# Exploring a nanobody interface with NDUFA2

The target is the NDUFA2/B8 subunit of NADH:ubiquinone oxidoreductase from Moesziomyces.

Target sequence: MSANALTRAFPKALKEVRLHLCQTGQASAGARKFLESNYKPIKQSNPDVPFLVREASGTPARAFARFERGVEKRVELDGLSSADVEKKIGELLSSSA

Starting nanobody, numbered sequentially along the chain: QVQLVESGGGLVQAGGSLRLSCAASGFTVEDSDSHWYRQAPGKEREWVAAIIGRLGIKHYADSVKGRFTISRDNAKNTVYLQMNSLKPEDTAVYYCNVARSRYSSNVLNYWGQGTQVTVSS

Backbone model:
Amino acid sequence: MSANALTRAFPKALKEVRLHLCQTGQASAGARKFLESNYKPIKQSNPDVPFLVREASGTPARAFARFERGVEKRVELDGLSSADVEKKIGELLSSSA
Amino acid sequence: QVQLVESGGGLVQAGGSLRLSCAASGFTVEDSDSHWYRQAPGKEREWVAAIIGRLGIKHYADSVKGRFTISRDNAKNTVYLQMNSLKPEDTAVYYCNVARSRYSSNVLNYWGQGTQVTVSS
């Protein structure tokens, strides 16, 4: 049941999601595993919402959601397990301005 | 000036193969998220495949898994979609999409013009 927020229609107000992470660091391992496991269901359920990934050496894992009228929200993901990353991103995508 | 130029579409018999190309100019595909989408007449646009970021992690829609392969050649700044075991239901206009997240809220997001794939029975 816990992954259902990622497989449902996202709020209409949500315009894009960005995921930042380090390509090799252990603190981003949960975020990388989240990406490997969840990109497909996200895109199949919400193909028109960009889900964008930025890798940079040493970057703490973070996710950003941009909503209508320029509202942006952020969650810190560094050091989290893939399950905790999934929970935090699900909460982020379900939030409102 | 940024351009995405798709090529490789055409008419093919069921069971056949095609390779689509998406040549990018004005930015690099290596650090970008590259996708193929398709749209059949009267249907909503469907995501098909992605190759994500420098890590190059590949993802496929269930409808094409095992038959299609996304790849890229960073030296040629080109993204590919190898389509094998084609079925009539794969008939669609195929679009290349390449996007890059910037640190700020600005996103670079580019679409090609589309290339027609027609699979006859």

Every structure here, and every gain, loss or tie, is computed rather than measured.

## A50L, R100Y, R102W and S104K

We begin with four replacements. Binder Ala50 rests against target Tyr39, Arg100 has no lasting contact, and binder Arg102 and Ser104 graze target Arg18.

The variant scores below the starting design, which remains our reference, the best so far. Leu50 still meets target Tyr39, but binder Ile52 loses that contact, and the other new residues contribute little. Crowding near Tyr39 is plausible, though we cannot single out one replacement.

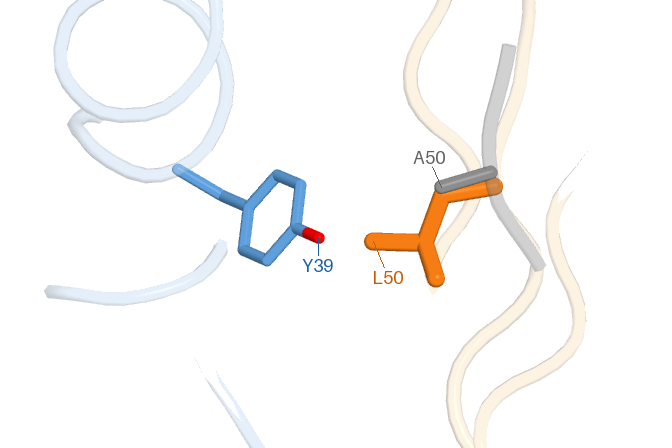
A50L beside target Tyr39, with the old side chain gray, the new one orange and the target blue. These views use one predicted model apiece and draw its polar contacts as dashes; the text counts only contacts that most of the models share.

## S101E

In CDR3, Ser101 hydrogen-bonds to target Arg18 and lies against Leu52. With glutamate here, the variant scores above the reference and takes its place. Glu101 forms a salt bridge with target Arg18 and a hydrogen bond with His20, suggesting that a negative charge suits this basic patch.

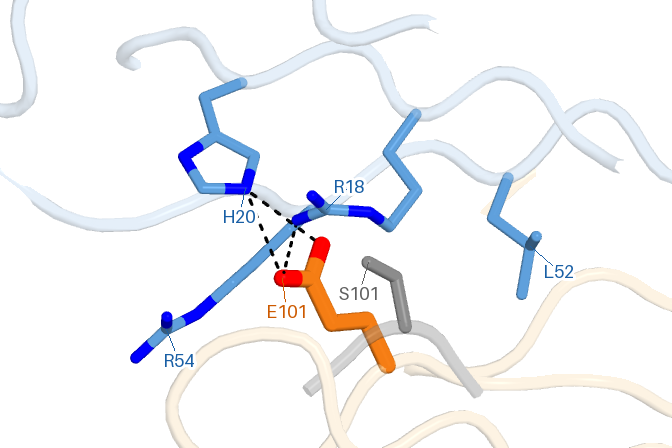
S101E with target Arg18, His20, Leu52 and Arg54.

## R100I

Next door, binder Arg100 only brushes target Leu52. Isoleucine scores level with the reference, so arginine stays. The new contact is just as faint, which probably explains the tie.

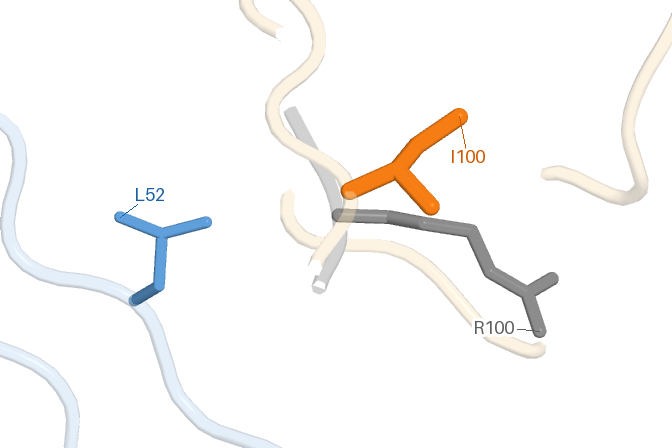
R100I near target Leu52.

## A50M

Now we replace binder Ala50 alone, where it sits against target Tyr39. Methionine scores far below the reference. It still touches Tyr39, but binder Ile52, Ile57 and Tyr37 lose their packing against target Tyr39, Leu35 and Pro47, respectively. As with leucine, the likely trouble is too much bulk in a small space.

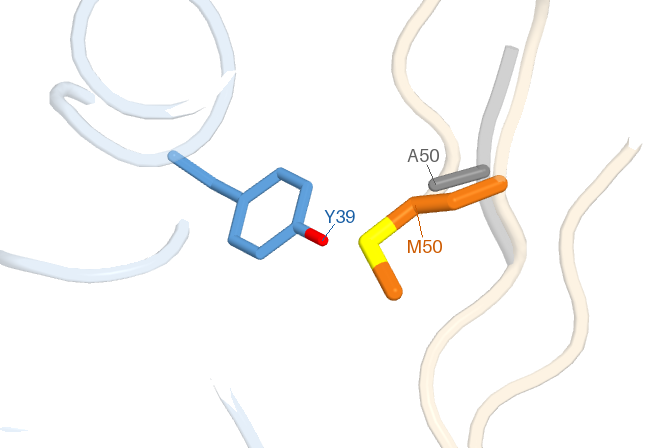
A50M beside target Tyr39.

## I57H

In CDR2, Ile57 leans on target Leu35 and Glu36. Histidine leaves the score about unchanged and is not kept. It merely grazes target Glu55, and binder His59 loses a hydrogen bond to the backbone of target Leu35. New contacts elsewhere, with target Leu52 and Arg18, may compensate, or the lost ones may matter little.

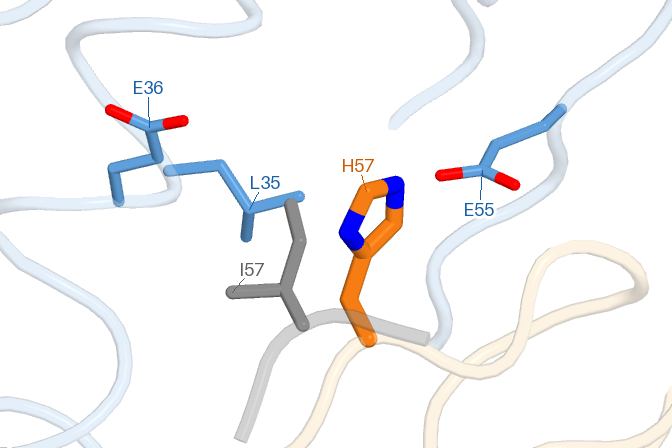
I57H with target Leu35, Glu36 and Glu55.

## H59L

Binder His59 makes that bond to target Leu35 and also lies against Glu36 and Tyr39. With leucine, the score falls far below the reference. Leu59 retains only the Tyr39 contact, the nanobody shifts, and framework Tyr37 loses its original hydrogen bonds to target Lys43 and Pro47. The histidine ring probably helps seat the whole binder.

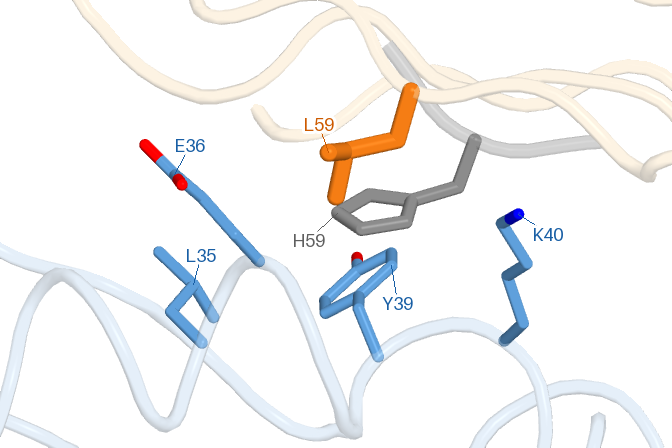
H59L with target Leu35, Glu36, Tyr39 and Lys40.

## H35Y, I52V, L55R and I57V

Binder His35 hydrogen-bonds to target Tyr39, and Ile52 touches target Leu35, Tyr39 and Val53. Binder Leu55 meets target Gln23 and Glu55, while Ile57 meets target Leu35 and Glu36.

Replacing all four scores below the reference. Tyr35 bonds to the backbone of target Phe51 instead of to Tyr39, Val52 loses target Leu35, and Val57 has no stable partner. Arg55 gains a salt bridge to target Glu55 but approaches the positive Arg32. Thinner packing, repulsion and the redirected bond could each contribute.

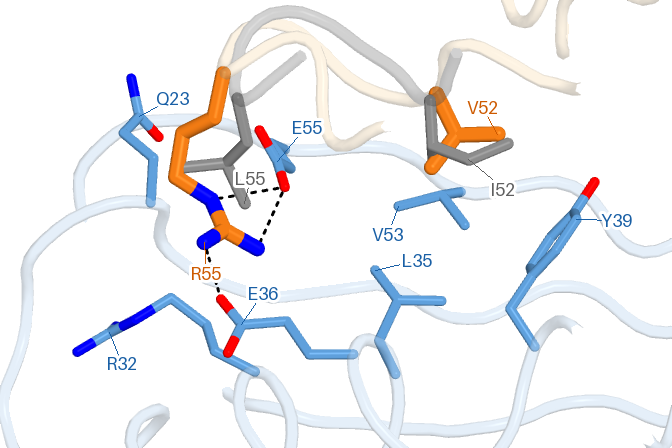
L55R and I52V with target Gln23, Arg32, Leu35, Glu36, Tyr39, Val53 and Glu55.

## R54F, I57T, K58T and S105G

Binder Arg54 bonds through its backbone to target Glu55, and Ile57 contacts target Leu35 and Glu36. Binder Lys58 has no regular partner, and Ser105 skims target Arg18.

This combination scores above the reference, and we carry all four forward. Phe54 keeps the backbone bond, neither threonine holds a contact, and Gly105 lightly touches target Glu16 and Arg18. Framework Ala61 now meets target Gln44, while binder His59 releases target Leu35 and Glu36, so those two contacts appear dispensable. The contacts do not clearly explain the gain.

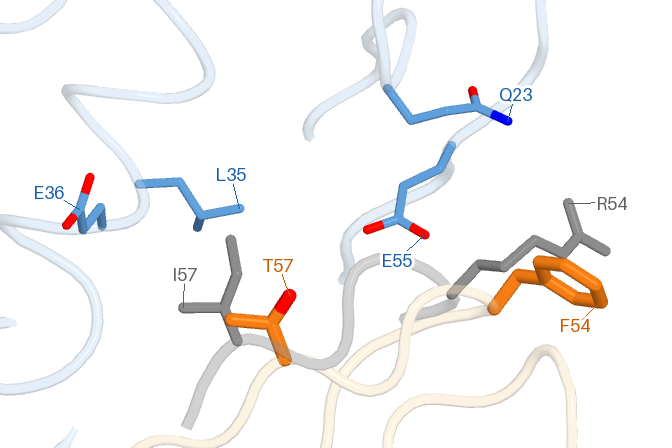
R54F and I57T with target Gln23, Leu35, Glu36 and Glu55.

## G105R

What about arginine where binder Gly105 skims target Glu16 and Arg18? The score is about even, and glycine stays. Arg105 makes a salt bridge to target Glu72 but lies against the like-charged Arg18, so attraction and repulsion may cancel.

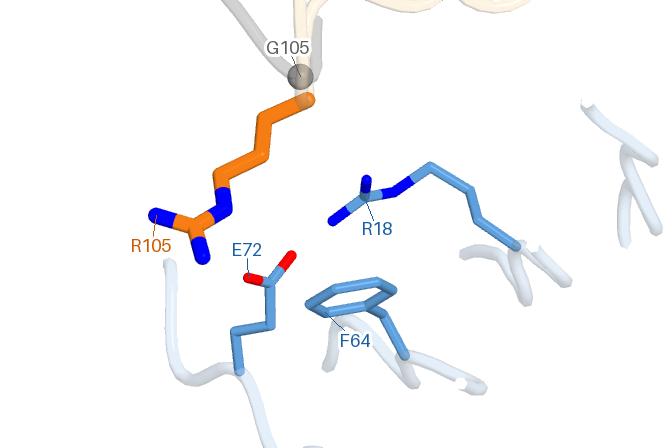
G105R with target Arg18, Phe64 and Glu72.

## L55E

Binder Leu55 rests on target Gln23 and Glu55, bonding to the latter through its backbone. The glutamate variant scores below the reference. Those contacts survive, but two negative charges now sit together, the likely cost. Binder Ala61 and Asp62 also lose interactions with target Gln44.

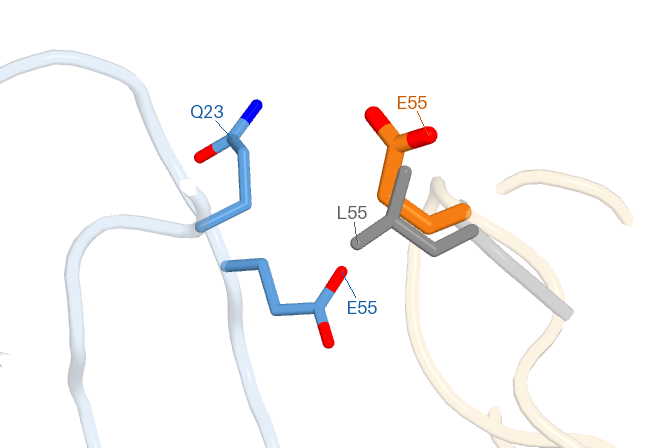
L55E with target Gln23 and Glu55.

## F54Y

Binder Phe54 holds target Glu55 through a backbone hydrogen bond. Tyrosine scores on a par with it and is not adopted. The bond persists, and the added hydroxyl apparently finds no partner.

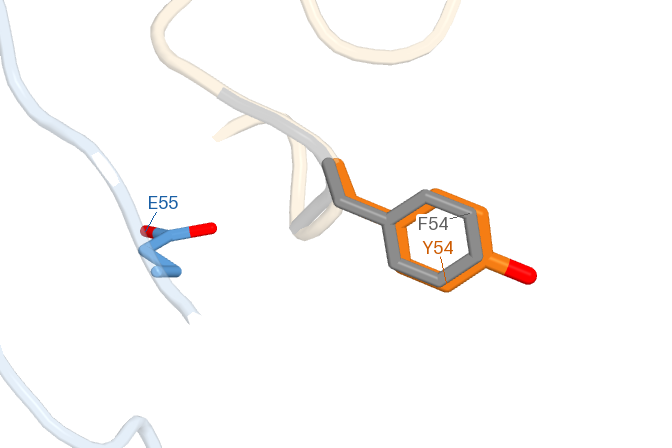
F54Y near target Glu55.

## Y103D

In CDR3, Tyr103 has no sustained contact with the target. Aspartate scores about the same, leaving the reference unchanged. Asp103 does form a salt bridge with target Arg54, but the cost of stripping water from the charges may offset it.

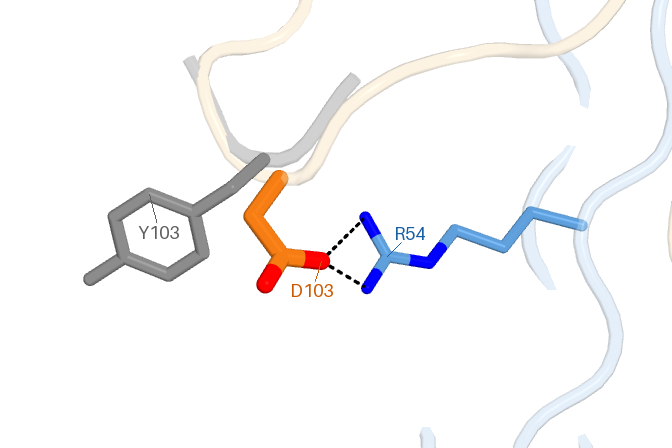
Y103D near target Arg54.

## L55I

We return to binder Leu55, against target Gln23 and Glu55. Isoleucine ties with the reference, so leucine remains. The local packing and backbone bond are preserved, suggesting that either uncharged, aliphatic shape fits.

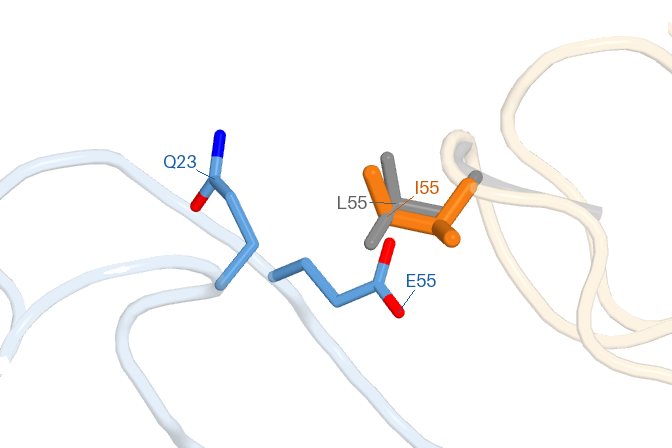
L55I with target Gln23 and Glu55.

## E101D

Here we shorten binder Glu101, which engages target Arg18 and His20. The score holds roughly steady, and we keep glutamate. Asp101 preserves both the salt bridge and the hydrogen bond, and its backbone bonds to target Arg54. Charge seems to matter more than length.

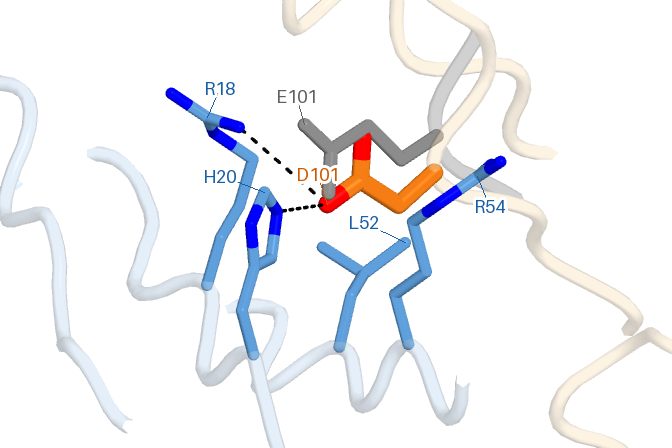
E101D with target Arg18, His20, Leu52 and Arg54.

## H35F

In CDR1, His35 hydrogen-bonds to target Tyr39. Phenylalanine scores far below the reference. The nanobody cannot be placed reliably, so we have no new contacts to read. Phenylalanine cannot make that bond, and the earlier tyrosine also gives it up, so a compact polar ring may be needed.

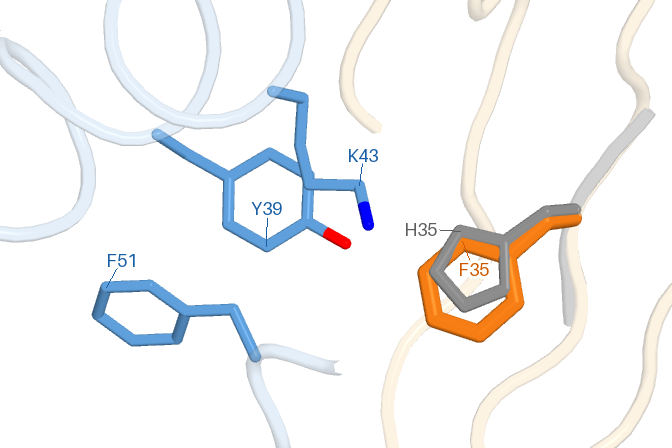
H35F with target Tyr39, Lys43 and Phe51.

## A99L

Binder Ala99, in CDR3, touches target Leu52. The leucine variant scores above the reference and succeeds it. Leu99 spans target Pro50 and Leu52, probably burying more nonpolar surface. Nearby, binder Glu101 adds contact with target Leu52 and a salt bridge to target Arg54, and the backbone of Gly105 bonds to target Arg18.

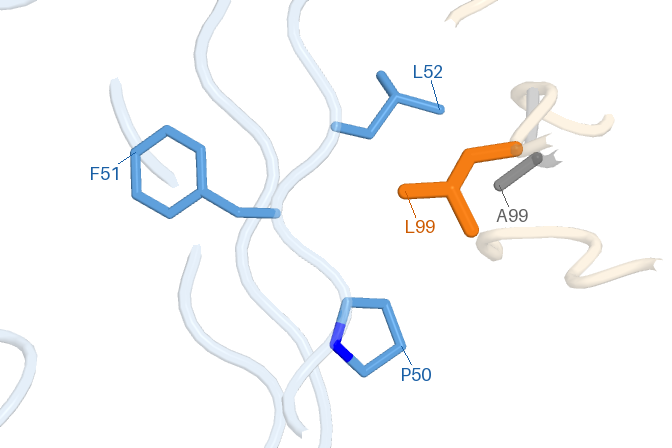
A99L with target Pro50, Phe51 and Leu52.

## F54I, R100V, S104D and N106S

Binder Phe54 has its backbone bond to target Glu55, and Arg100 brushes target Leu52. Binder Ser104 has no stable contact, while Asn106 grazes target Glu16 and Arg66.

Together the replacements score level with the reference, and none is kept. Ile54 preserves the bond, Val100 remains peripheral, and neither Asp104 nor Ser106 holds a contact. Binder Val107 loses its backbone bond to target Glu16 without evident cost. These four side chains seem to contribute little.

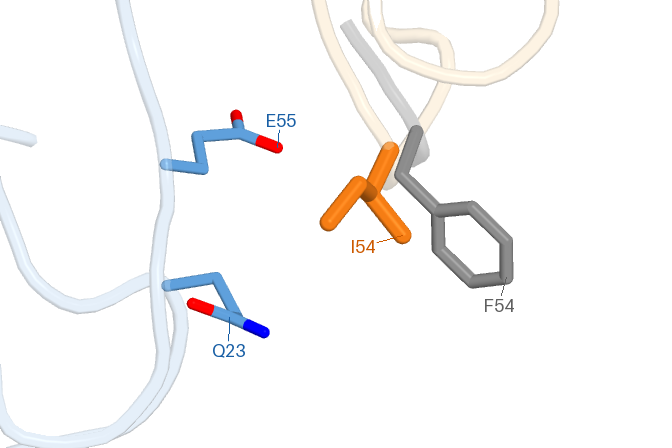
F54I with target Gln23 and Glu55.

## What this target wants from a binder

The best design carries R54F, I57T, K58T, A99L, S101E and S105G. It scores far above the start, with a confidently predicted interface.

Final sequence: QVQLVESGGGLVQAGGSLRLSCAASGFTVEDSDSHWYRQAPGKEREWVAAIIGFLGTTHYADSVKGRFTISRDNAKNTVYLQMNSLKPEDTAVYYCNVLRERYSGNVLNYWGQGTQVTVSS

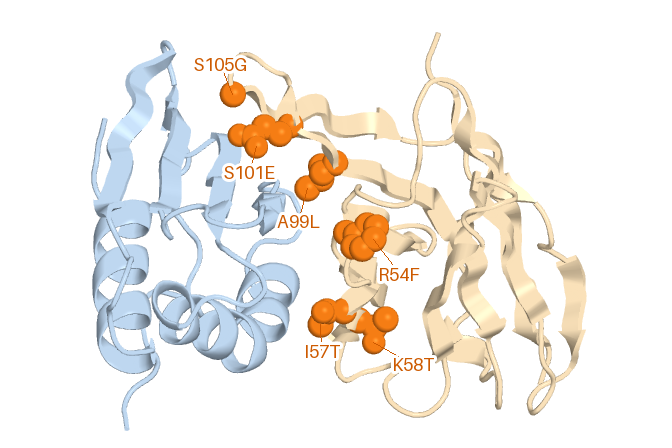
The final complex, with the target pale blue, the binder pale orange and side chains that differ from the start as orange spheres.

Along the target's strands, the predictions favor an acidic residue at binder position 101, facing target Arg18 and His20, and leucine at 99, covering target Leu52 and nearby Pro50. At binder position 55, they favor leucine or isoleucine and disfavor a negative charge beside target Glu55.

Around target Tyr39, on the helix, they favor a small Ala50 and histidines at binder positions 35 and 59, although the His35 bond is not evident in the final model. Binder Ile52 and Val107 and framework Tyr37, Arg45, Trp47 and Asp62 also carry the modelled interface, but none is tested alone.

Binder position 54 bonds through its backbone and tolerates several side chains, while 57 and 100 also look permissive. Extra salt bridges from 103 or 105 bring no predicted benefit. Above all, the predictions argue against adding bulk at 50 or replacing either histidine with a nonpolar side chain.